Side-chain replacements in a nanobody modeled against a HicB family antitoxin

The target is a type II toxin-antitoxin system HicB family antitoxin from unclassified Candidatus Omnitrophota, possibly a single domain of the protein.

Target sequence: MKPENLVRLTVQFLQEGDTIVAYCPSLDLSAQGASLEDAKKAFQETFELFIEELNKAGKLEDVLEECGWRKAEMPNTKNGSPRWMPPRYIGNLEEEFSIPV

Starting nanobody, numbered sequentially along the chain: QVQLVESGGGLVQAGGSLTLSCVASGRTQVVNGMGWFRQAPGKEREFVAAIRRFRGITNYADSVKGRFTISRDDAKNTVYLQMNSLKPEETAVYYCAAGLMPIKRQRASDADYWGQGTQVTVSS

Modelled complex:
Amino acid sequence: MKPENLVRLTVQFLQEGDTIVAYCPSLDLSAQGASLEDAKKAFQETFELFIEELNKAGKLEDVLEECGWRKAEMPNTKNGSPRWMPPRYIGNLEEEFSIPV
Amino acid sequence: QVQLVESGGGLVQAGGSLTLSCVASGRTQVVNGMGWFRQAPGKEREFVAAIRRFRGITNYADSVKGRFTISRDDAKNTVYLQMNSLKPEETAVYYCAAGLMPIKRQRASDADYWGQGTQVTVSS
Repeated sequence: MKPENLVRLTVQFLQEGDTIVAYCPSLDLSAQGASLEDAKKAFQETFELFIEELNKAGKLEDVLEECGWRKAEMPNTKNGSPRWMPPRYIGNLEEEFSIPV
Repeated sequence: QVQLVESGGGLVQAGGSLTLSCVASGRTQVVNGMGWFRQAPGKEREFVAAIRRFRGITNYADSVKGRFTISRDDAKNTVYLQMNSLKPEETAVYYCAAGLMPIKRQRASDADYWGQGTQVTVSS
């Protein structure tokens, strides 16, 4: 039976040479591809396999907790089951910073 | 599943150098940390070095810092451990380890997959 625990994750995309890296900070999980589309697809596949392997190992809850996730009971959850909540994304900063040259 | 195969172990004189290799196969896209542990006879498996998949950040046990270097070749799914200035007390079976999460806490419990081990013997 497939659980209904949909979560919203932030995935960053970085150009590293000829590859694009997809990185999810809330899971410290990455994937890569030759294009943005390839990297998106690779991340989706990697995420699914990652969750599957964690479940098989009995480590899913421990790993999520280590990554800062919390189990919370949601008042309006149809099933009434506690849901895993990722760390709250607050924002990002874009400013000028100097580095030595 | 992820399979790990080590190579490069052997006998070396104290002060010598040795390079270990570990080739990963299978579902390697789920591996986010790789590293090395070692186990001397009668002792528990101890952390040596690890490398994080994202940005290749490395960490080392204090006892090997400055002498050992972990590196990787992503095209070959291979991680290397360059060991310089080896000491007799570093005689052990060296195990390649891989984790679904980065190996940050320097504990065997951070690893989800293990190789069979390769013997390193450092003579006096």

All structures and effects on binding described here are computed predictions, and none has been checked by experiment.

1. The first mutant combines Q29P in CDR1 with Y113R in CDR3, and the predicted effect is negative. In the parent sequence, meaning the best design so far, Gln29 rests against Leu49 on a target helix, and Tyr113 forms a hydrogen bond with the target's Glu53. The mutant cannot be placed on the target with confidence. Proline restricts the backbone, while arginine, although opposite in charge to glutamate, is more flexible than tyrosine and may not reproduce its geometry. Either replacement could be responsible, and neither is kept.

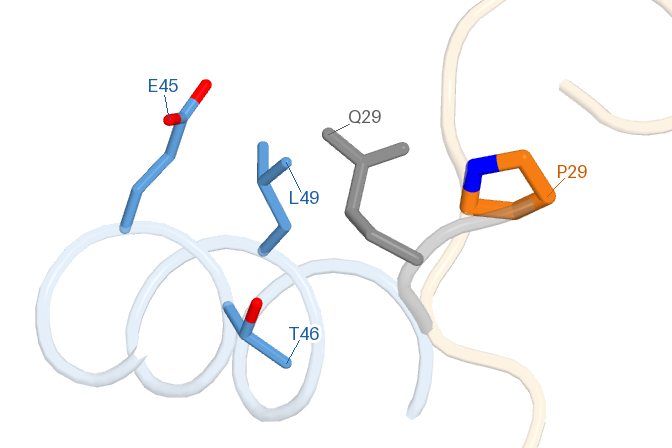
Q29P, laid onto the parent's pose near target Glu45, Thr46 and Leu49, with the old side chain gray, the new one orange and target residues blue. The close-ups each come from a single predicted structure, whose polar contacts are dashed; the text goes by what most predictions agree on, which may be fewer bonds.

2. N32A, in CDR1, is predicted to be harmful. The nanobody's Asn32 only grazes the target's Asp28, Leu29, Ser30 and Phe50, yet with alanine there the model finds no reliable binding arrangement. Such light contacts do not explain the result, though the amide may help to hold the loop in shape. Asparagine stays.

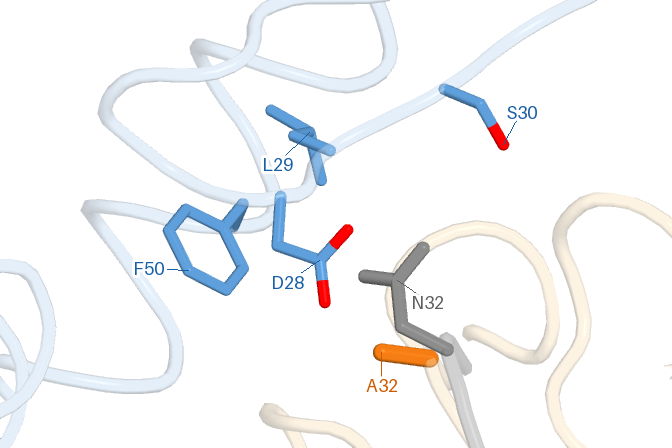
N32A beside target Asp28, Leu29, Ser30 and Phe50.

3. For F54I, in CDR2, the predicted effect is negative. The nanobody's Phe54 lies against Leu14, Val21 and Tyr23, a largely nonpolar patch on the target's strands. Isoleucine is also hydrophobic, but it is smaller and branches close to the backbone, and the mutant's position on the target is uncertain. The patch seems to need more than hydrophobicity, so the parent sequence stands.

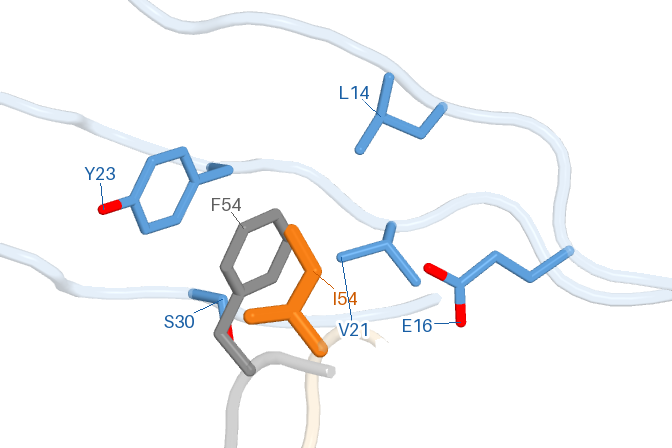
F54I with target Leu14, Glu16, Val21, Tyr23 and Ser30.

4. F54K is predicted to be harmful. It exchanges the ring that covers the target's Leu14, Val21 and Tyr23 for a slender chain ending in a positive charge, and no dependable complex emerges. Lysine probably covers this surface poorly, and its charged tip would be costly to remove from water. The replacement is discarded.

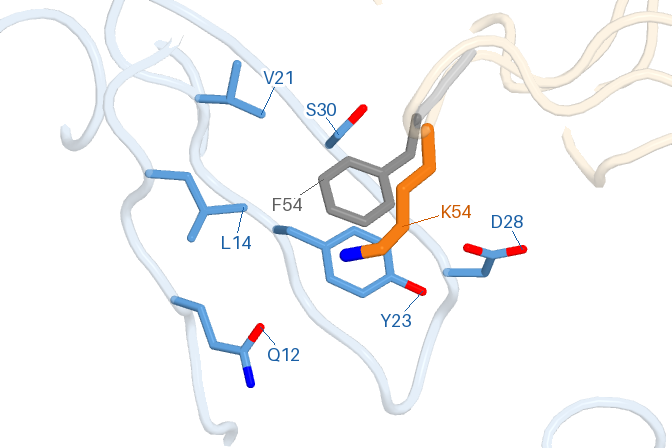
F54K, laid onto the parent's pose, among target residues including Leu14, Val21, Tyr23 and Asp28.

5. Pairing F54L with R105Y in CDR3 has a negative predicted effect. Leucine removes the aromatic face that the parent presents to the target's Leu14, Val21 and Tyr23. Tyrosine removes the charge with which the nanobody's Arg105 forms a salt bridge to the target's Glu66. The model cannot settle on a placement, and this mutant does not separate the two possible causes. Both replacements are dropped.

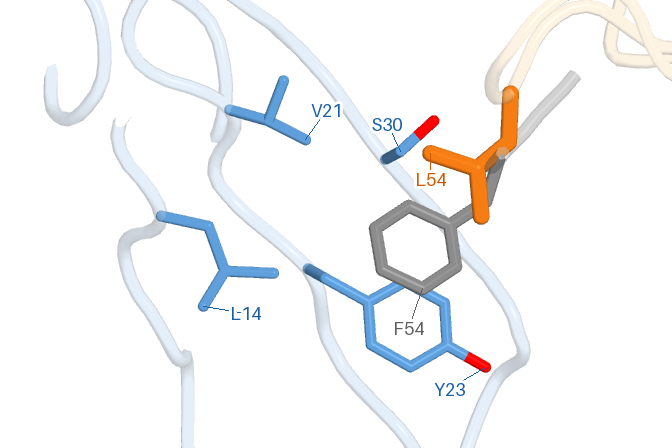
F54L with target Leu14, Val21, Tyr23 and Ser30.

6. The CDR3 replacement L100H is predicted to be harmful. The nanobody's Leu100 nestles against Phe50, Glu53 and Leu54 on the target helix, whereas the histidine mutant has no trustworthy docked structure. A rigid, polar imidazole is probably a poor partner for the nonpolar side chains of the target's Phe50 and Leu54. Leucine is retained.

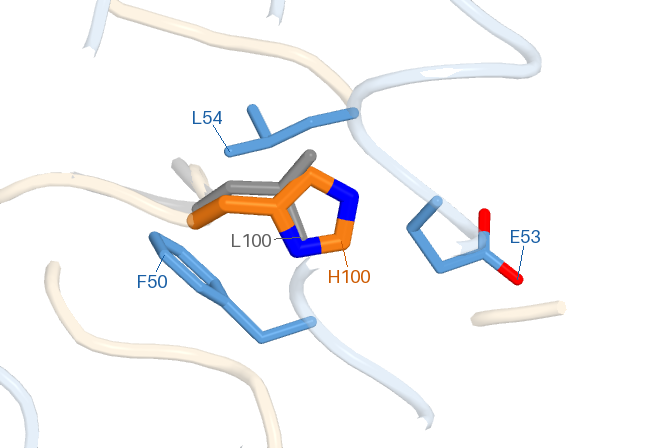
L100H, laid onto the parent's pose, beside target Phe50, Glu53 and Leu54.

7. With F54W the predicted effect is negative. Tryptophan preserves the aromatic character of the residue facing the target's Leu14, Val21 and Tyr23, but the mutant's binding arrangement is unresolved. Aromaticity alone is apparently insufficient, and the larger indole may require its surroundings to adjust. The parent sequence keeps phenylalanine.

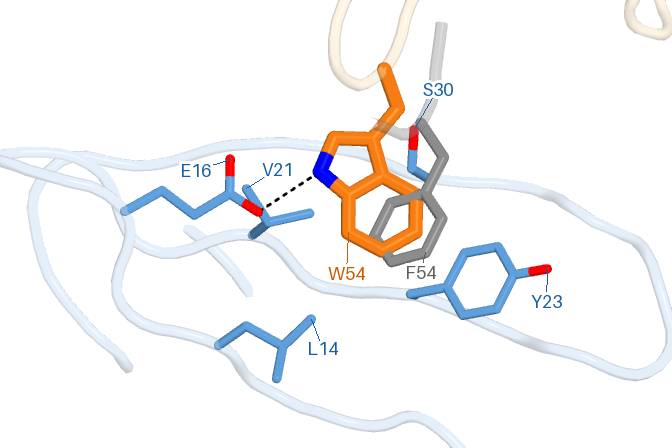
F54W with target Leu14, Glu16, Val21, Tyr23 and Ser30.

8. The adjacent CDR2 replacements F54I and R55G are together predicted to be harmful. In the parent, Phe54 covers the strand patch and Arg55 just brushes the target's Leu14 and Glu16. As with F54I alone, the mutant cannot be positioned reliably. Any extra loop freedom from glycine evidently fails to make up for isoleucine, and the pair is set aside.

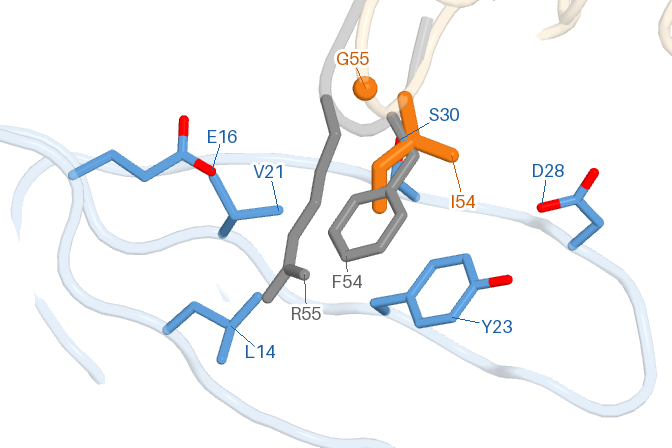
The F54I and R55G mutant near target residues including Leu14, Glu16, Val21 and Tyr23.

9. I57S in CDR2, made together with A111V in CDR3, is predicted to be helpful. Nanobody position 57 has no persistent contact with the target as either isoleucine or serine, and position 111 only skims the target's Lys59 as either alanine or valine. Elsewhere, the nanobody's Pro102 ceases to pack against the target's Asp28. These contacts do not account for the gain, which may arise from loop conformation and cannot be assigned to either replacement. Both enter the parent sequence.

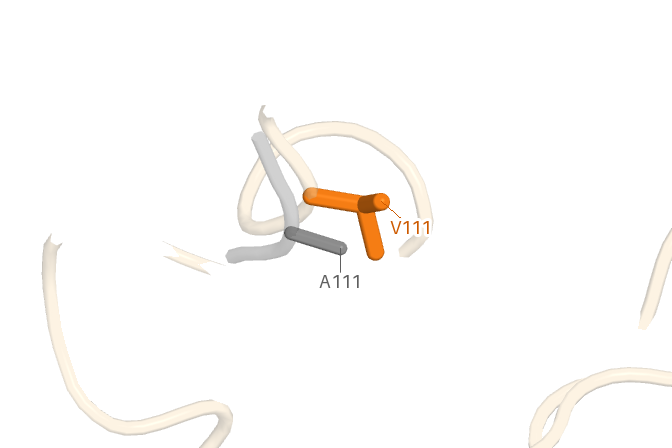
A111V, with no target residue close enough to be drawn.

10. For G99A, in CDR3, the predicted effect is positive. Neither glycine nor alanine makes a lasting contact with the target, so any explanation is indirect. Alanine allows fewer backbone conformations and may steady the neighboring Leu100 and Met101, which form the nanobody's hydrophobic contact with the target helices. The parent sequence now carries I57S, G99A and A111V.

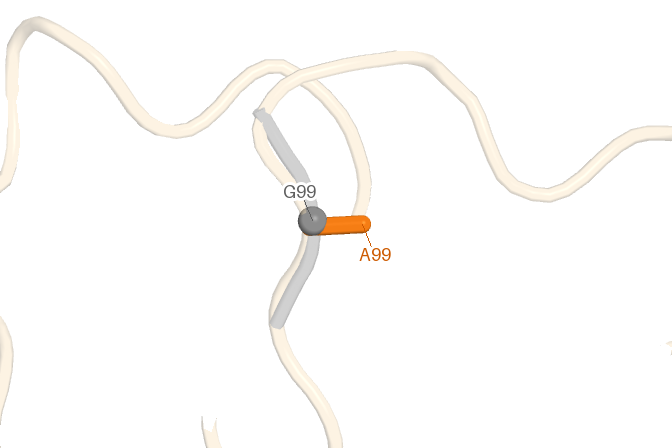
G99A, with no target residue near enough to appear.

11. F54L, made alone in this parent, is predicted to be very harmful. The phenylalanine's packing against the target's Leu14, Val21 and Tyr23 gives way to a complex that cannot be modeled with confidence. Leucine is thus unfavorable even without the R105Y that accompanied it in mutant 5, perhaps because a branched chain cannot imitate a flat ring. Phe54 remains in the nanobody.

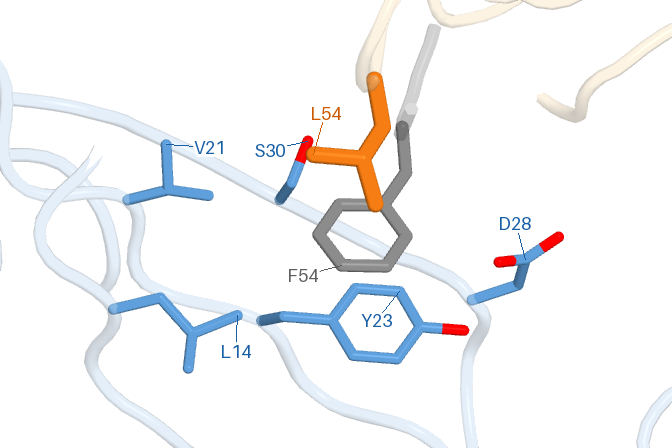
F54L with target Leu14, Val21, Tyr23, Asp28 and Ser30.

12. R105G has a negative predicted effect. The nanobody's Arg105 forms a salt bridge with the target's Glu66, and glycine offers no steady contact in its place. The lost charge pair is one plausible cause, and a looser CDR3 backbone is another. The parent sequence is unchanged.

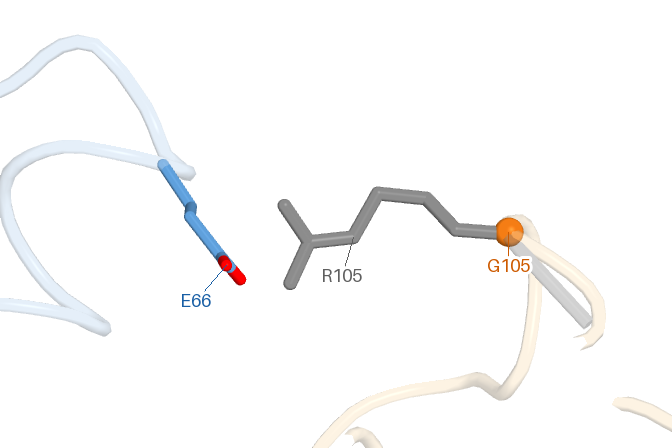
R105G near target Glu66.

13. M101G, in CDR3, is predicted to be very harmful. The nanobody's Met101 reaches Phe50, Val63 and Cys67 on the target's helices, a nonpolar group well suited to a long, adaptable side chain. The glycine mutant has no reliable placement. Removing the side chain presumably leaves this surface uncovered while also loosening the loop, and methionine is kept.

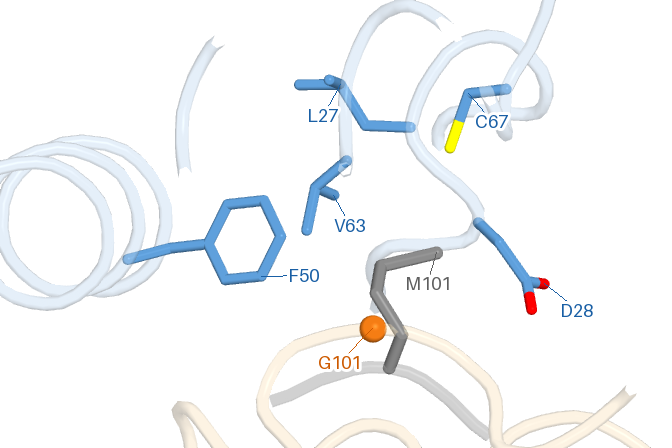
M101G among target Leu27, Asp28, Phe50, Val63 and Cys67.

14. When V30I in CDR1 is combined with D112V in CDR3, the predicted effect is strongly negative. In the parent, Val30 fits against the target's Leu49, Phe50 and Glu53, while Asp112 lies against the target's Lys59 and forms a salt bridge with it. The mutant's orientation on the target is uncertain. Isoleucine could crowd the helix, and valine cannot pair with a lysine's charge, but their separate effects are unknown. Neither is adopted.

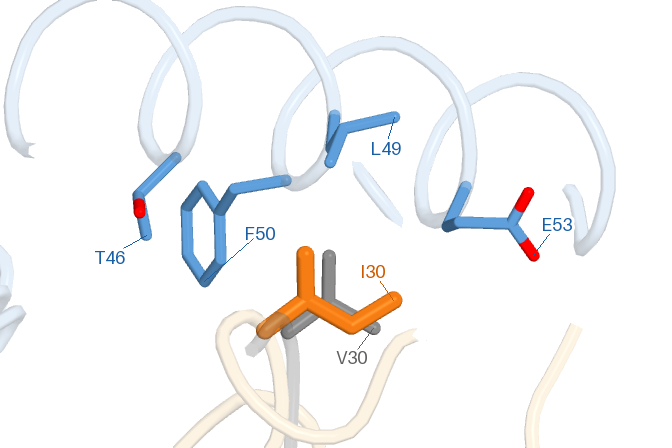
V30I against target Thr46, Leu49, Phe50 and Glu53.

15. L100Q is predicted to be very harmful. In this parent Leu100 contacts the target's Glu53 and Leu54, and with glutamine the model yields no convincing complex. Glutamine is near leucine in size but ends in a polar amide. Taken with the histidine of mutant 6, this suggests that the site favors a nonpolar side chain, and leucine stays.

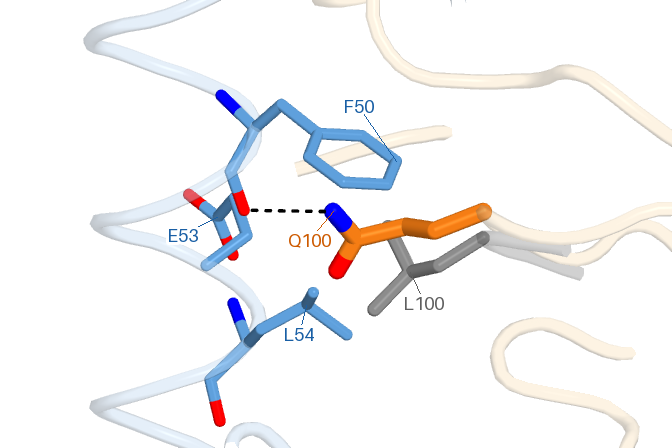
L100Q beside target Phe50, Glu53 and Leu54.

16. For F54W together with P102E in CDR3, the predicted effect is negative. Unlike in mutant 7, which has a different parent, tryptophan takes up a defined position. It covers the target's Leu14, Val21 and Tyr23, extends to Glu16 and Ser30, and forms a hydrogen bond with Glu16. The nanobody's Arg53 gains hydrogen bonds to the target's Ser30, and its Leu100 regains contact with the target's Phe50. However, the nanobody's Arg52 loses its hydrogen bond to the target's Tyr23, and Glu102 puts a negative charge close to the target's Asp28, which proline only grazes. Repulsion may outweigh the added contacts, although tryptophan could share the responsibility. The pair is not carried forward.

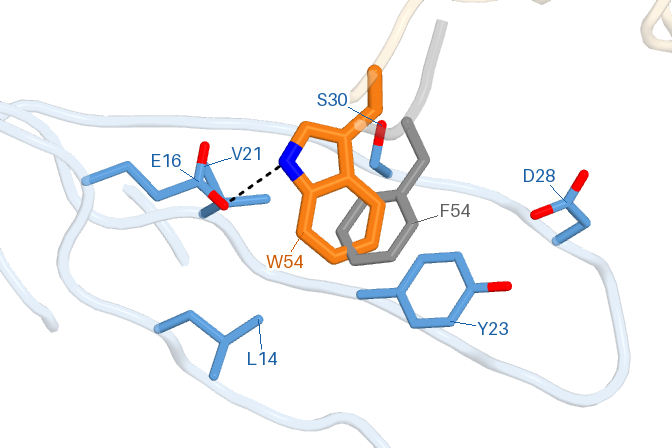
F54W among target Leu14, Glu16, Val21, Tyr23, Asp28 and Ser30.

17. The CDR2 replacement R53K is predicted to be helpful. The nanobody's Arg53 makes only glancing contact with Ser30 on a target strand, whereas Lys53 forms a hydrogen bond with that residue's backbone. Lysine keeps the positive charge, and its compact tip may reach the backbone more readily than a broad guanidinium group does in this setting. R53K joins the parent sequence.

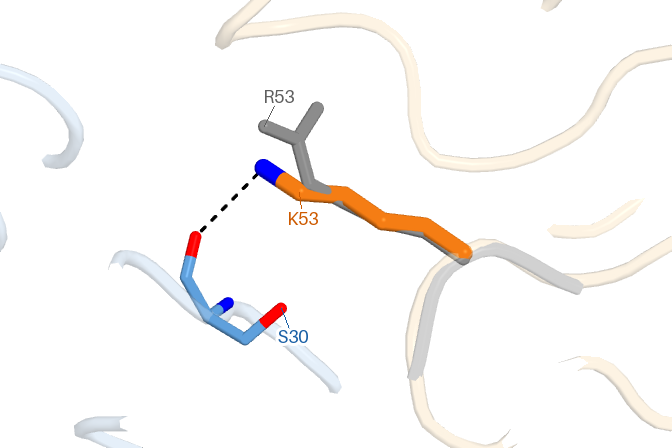
R53K beside target Ser30.

18. R105P is predicted to be very harmful. In the current parent, Arg105 no longer has a steady contact with the target, and proline makes none either. The nanobody's Lys104 even gains a salt bridge to the target's Glu66, so lost contacts do not explain the decline. With the glycine of mutant 12, the result suggests that CDR3 is sensitive to backbone behavior here, whether loosened or constrained. Arginine is retained.

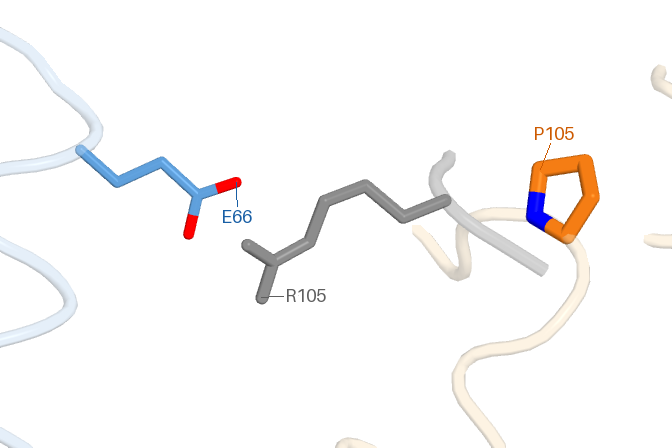
R105P near target Glu66.

19. For Q29H, in CDR1, the predicted effect is strongly negative. Histidine rests on the target's Thr46 and Leu49 just as glutamine does, and the differences appear elsewhere. The nanobody's Arg27 and Val30 both stop packing against the target's Glu53, while its Phe54 gains contact with the target's Ser30. The stiffer ring may shift CDR1 along the helix, though these small changes only partly explain so large an effect. Glutamine stays.

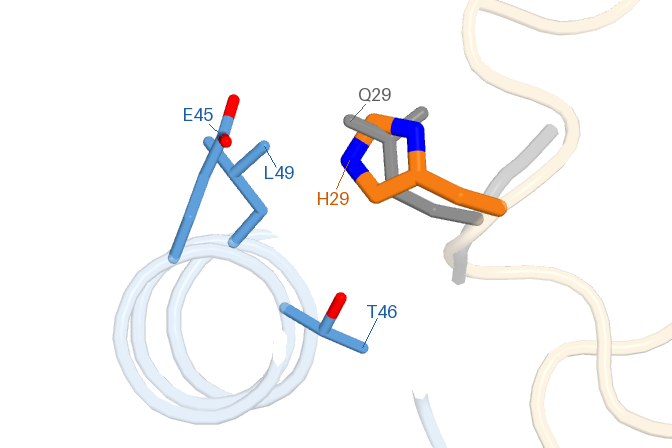
Q29H with target Glu45, Thr46 and Leu49.

The best design overall is mutant 17, which carries R53K, I57S, G99A and A111V. It is predicted to be far better than the starting nanobody, and its interface is modeled with moderate confidence.

Final sequence: QVQLVESGGGLVQAGGSLTLSCVASGRTQVVNGMGWFRQAPGKEREFVAAIRKFRGSTNYADSVKGRFTISRDDAKNTVYLQMNSLKPEETAVYYCAAALMPIKRQRASDVDYWGQGTQVTVSS

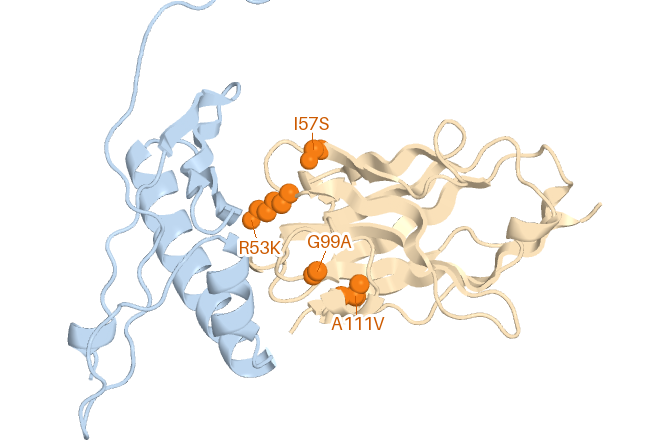
The whole final complex, with the target pale blue, the nanobody pale orange and the side chains that differ from the start as orange spheres.

The predictions favor a binder that covers nonpolar patches on both the strands and the helices of this target. On the strands, they favor phenylalanine at nanobody position 54 against the target's Leu14, Val21 and Tyr23. Beside it, the nanobody's Arg52 pairs with the target's Asp28 and hydrogen bonds to Tyr23, and its Lys53 reaches the backbone of the target's Ser30. On the helices, they favor nonpolar residues in CDR3, with Leu100 against the target's Glu53 and Leu54, and Met101 against its Phe50 and Val63. From CDR1, Gln29 and Val30 cover the target's surface around Leu49.

Complementary polar groups border this core in the final model. The nanobody's Arg27 pairs with the target's Glu52 and Glu53, its Asp112 pairs with the target's Lys59, and its Tyr113 and the backbone of its Gln1 hydrogen bond to the target's Glu53. None of these side chains is varied alone, so their individual worth is uncertain. Among residues with little or no contact, the predictions favor Asn32, Ala99, Arg105 and the combination of Ser57 with Val111, possibly because they support the nanobody's loops.

The predictions disfavor aliphatic, charged or bulkier substitutes for the nanobody's Phe54, polar residues at position 100, loss of the side chain at 101, histidine at 29, and glycine or proline at 105. A negative charge next to the target's Asp28 is probably also best avoided.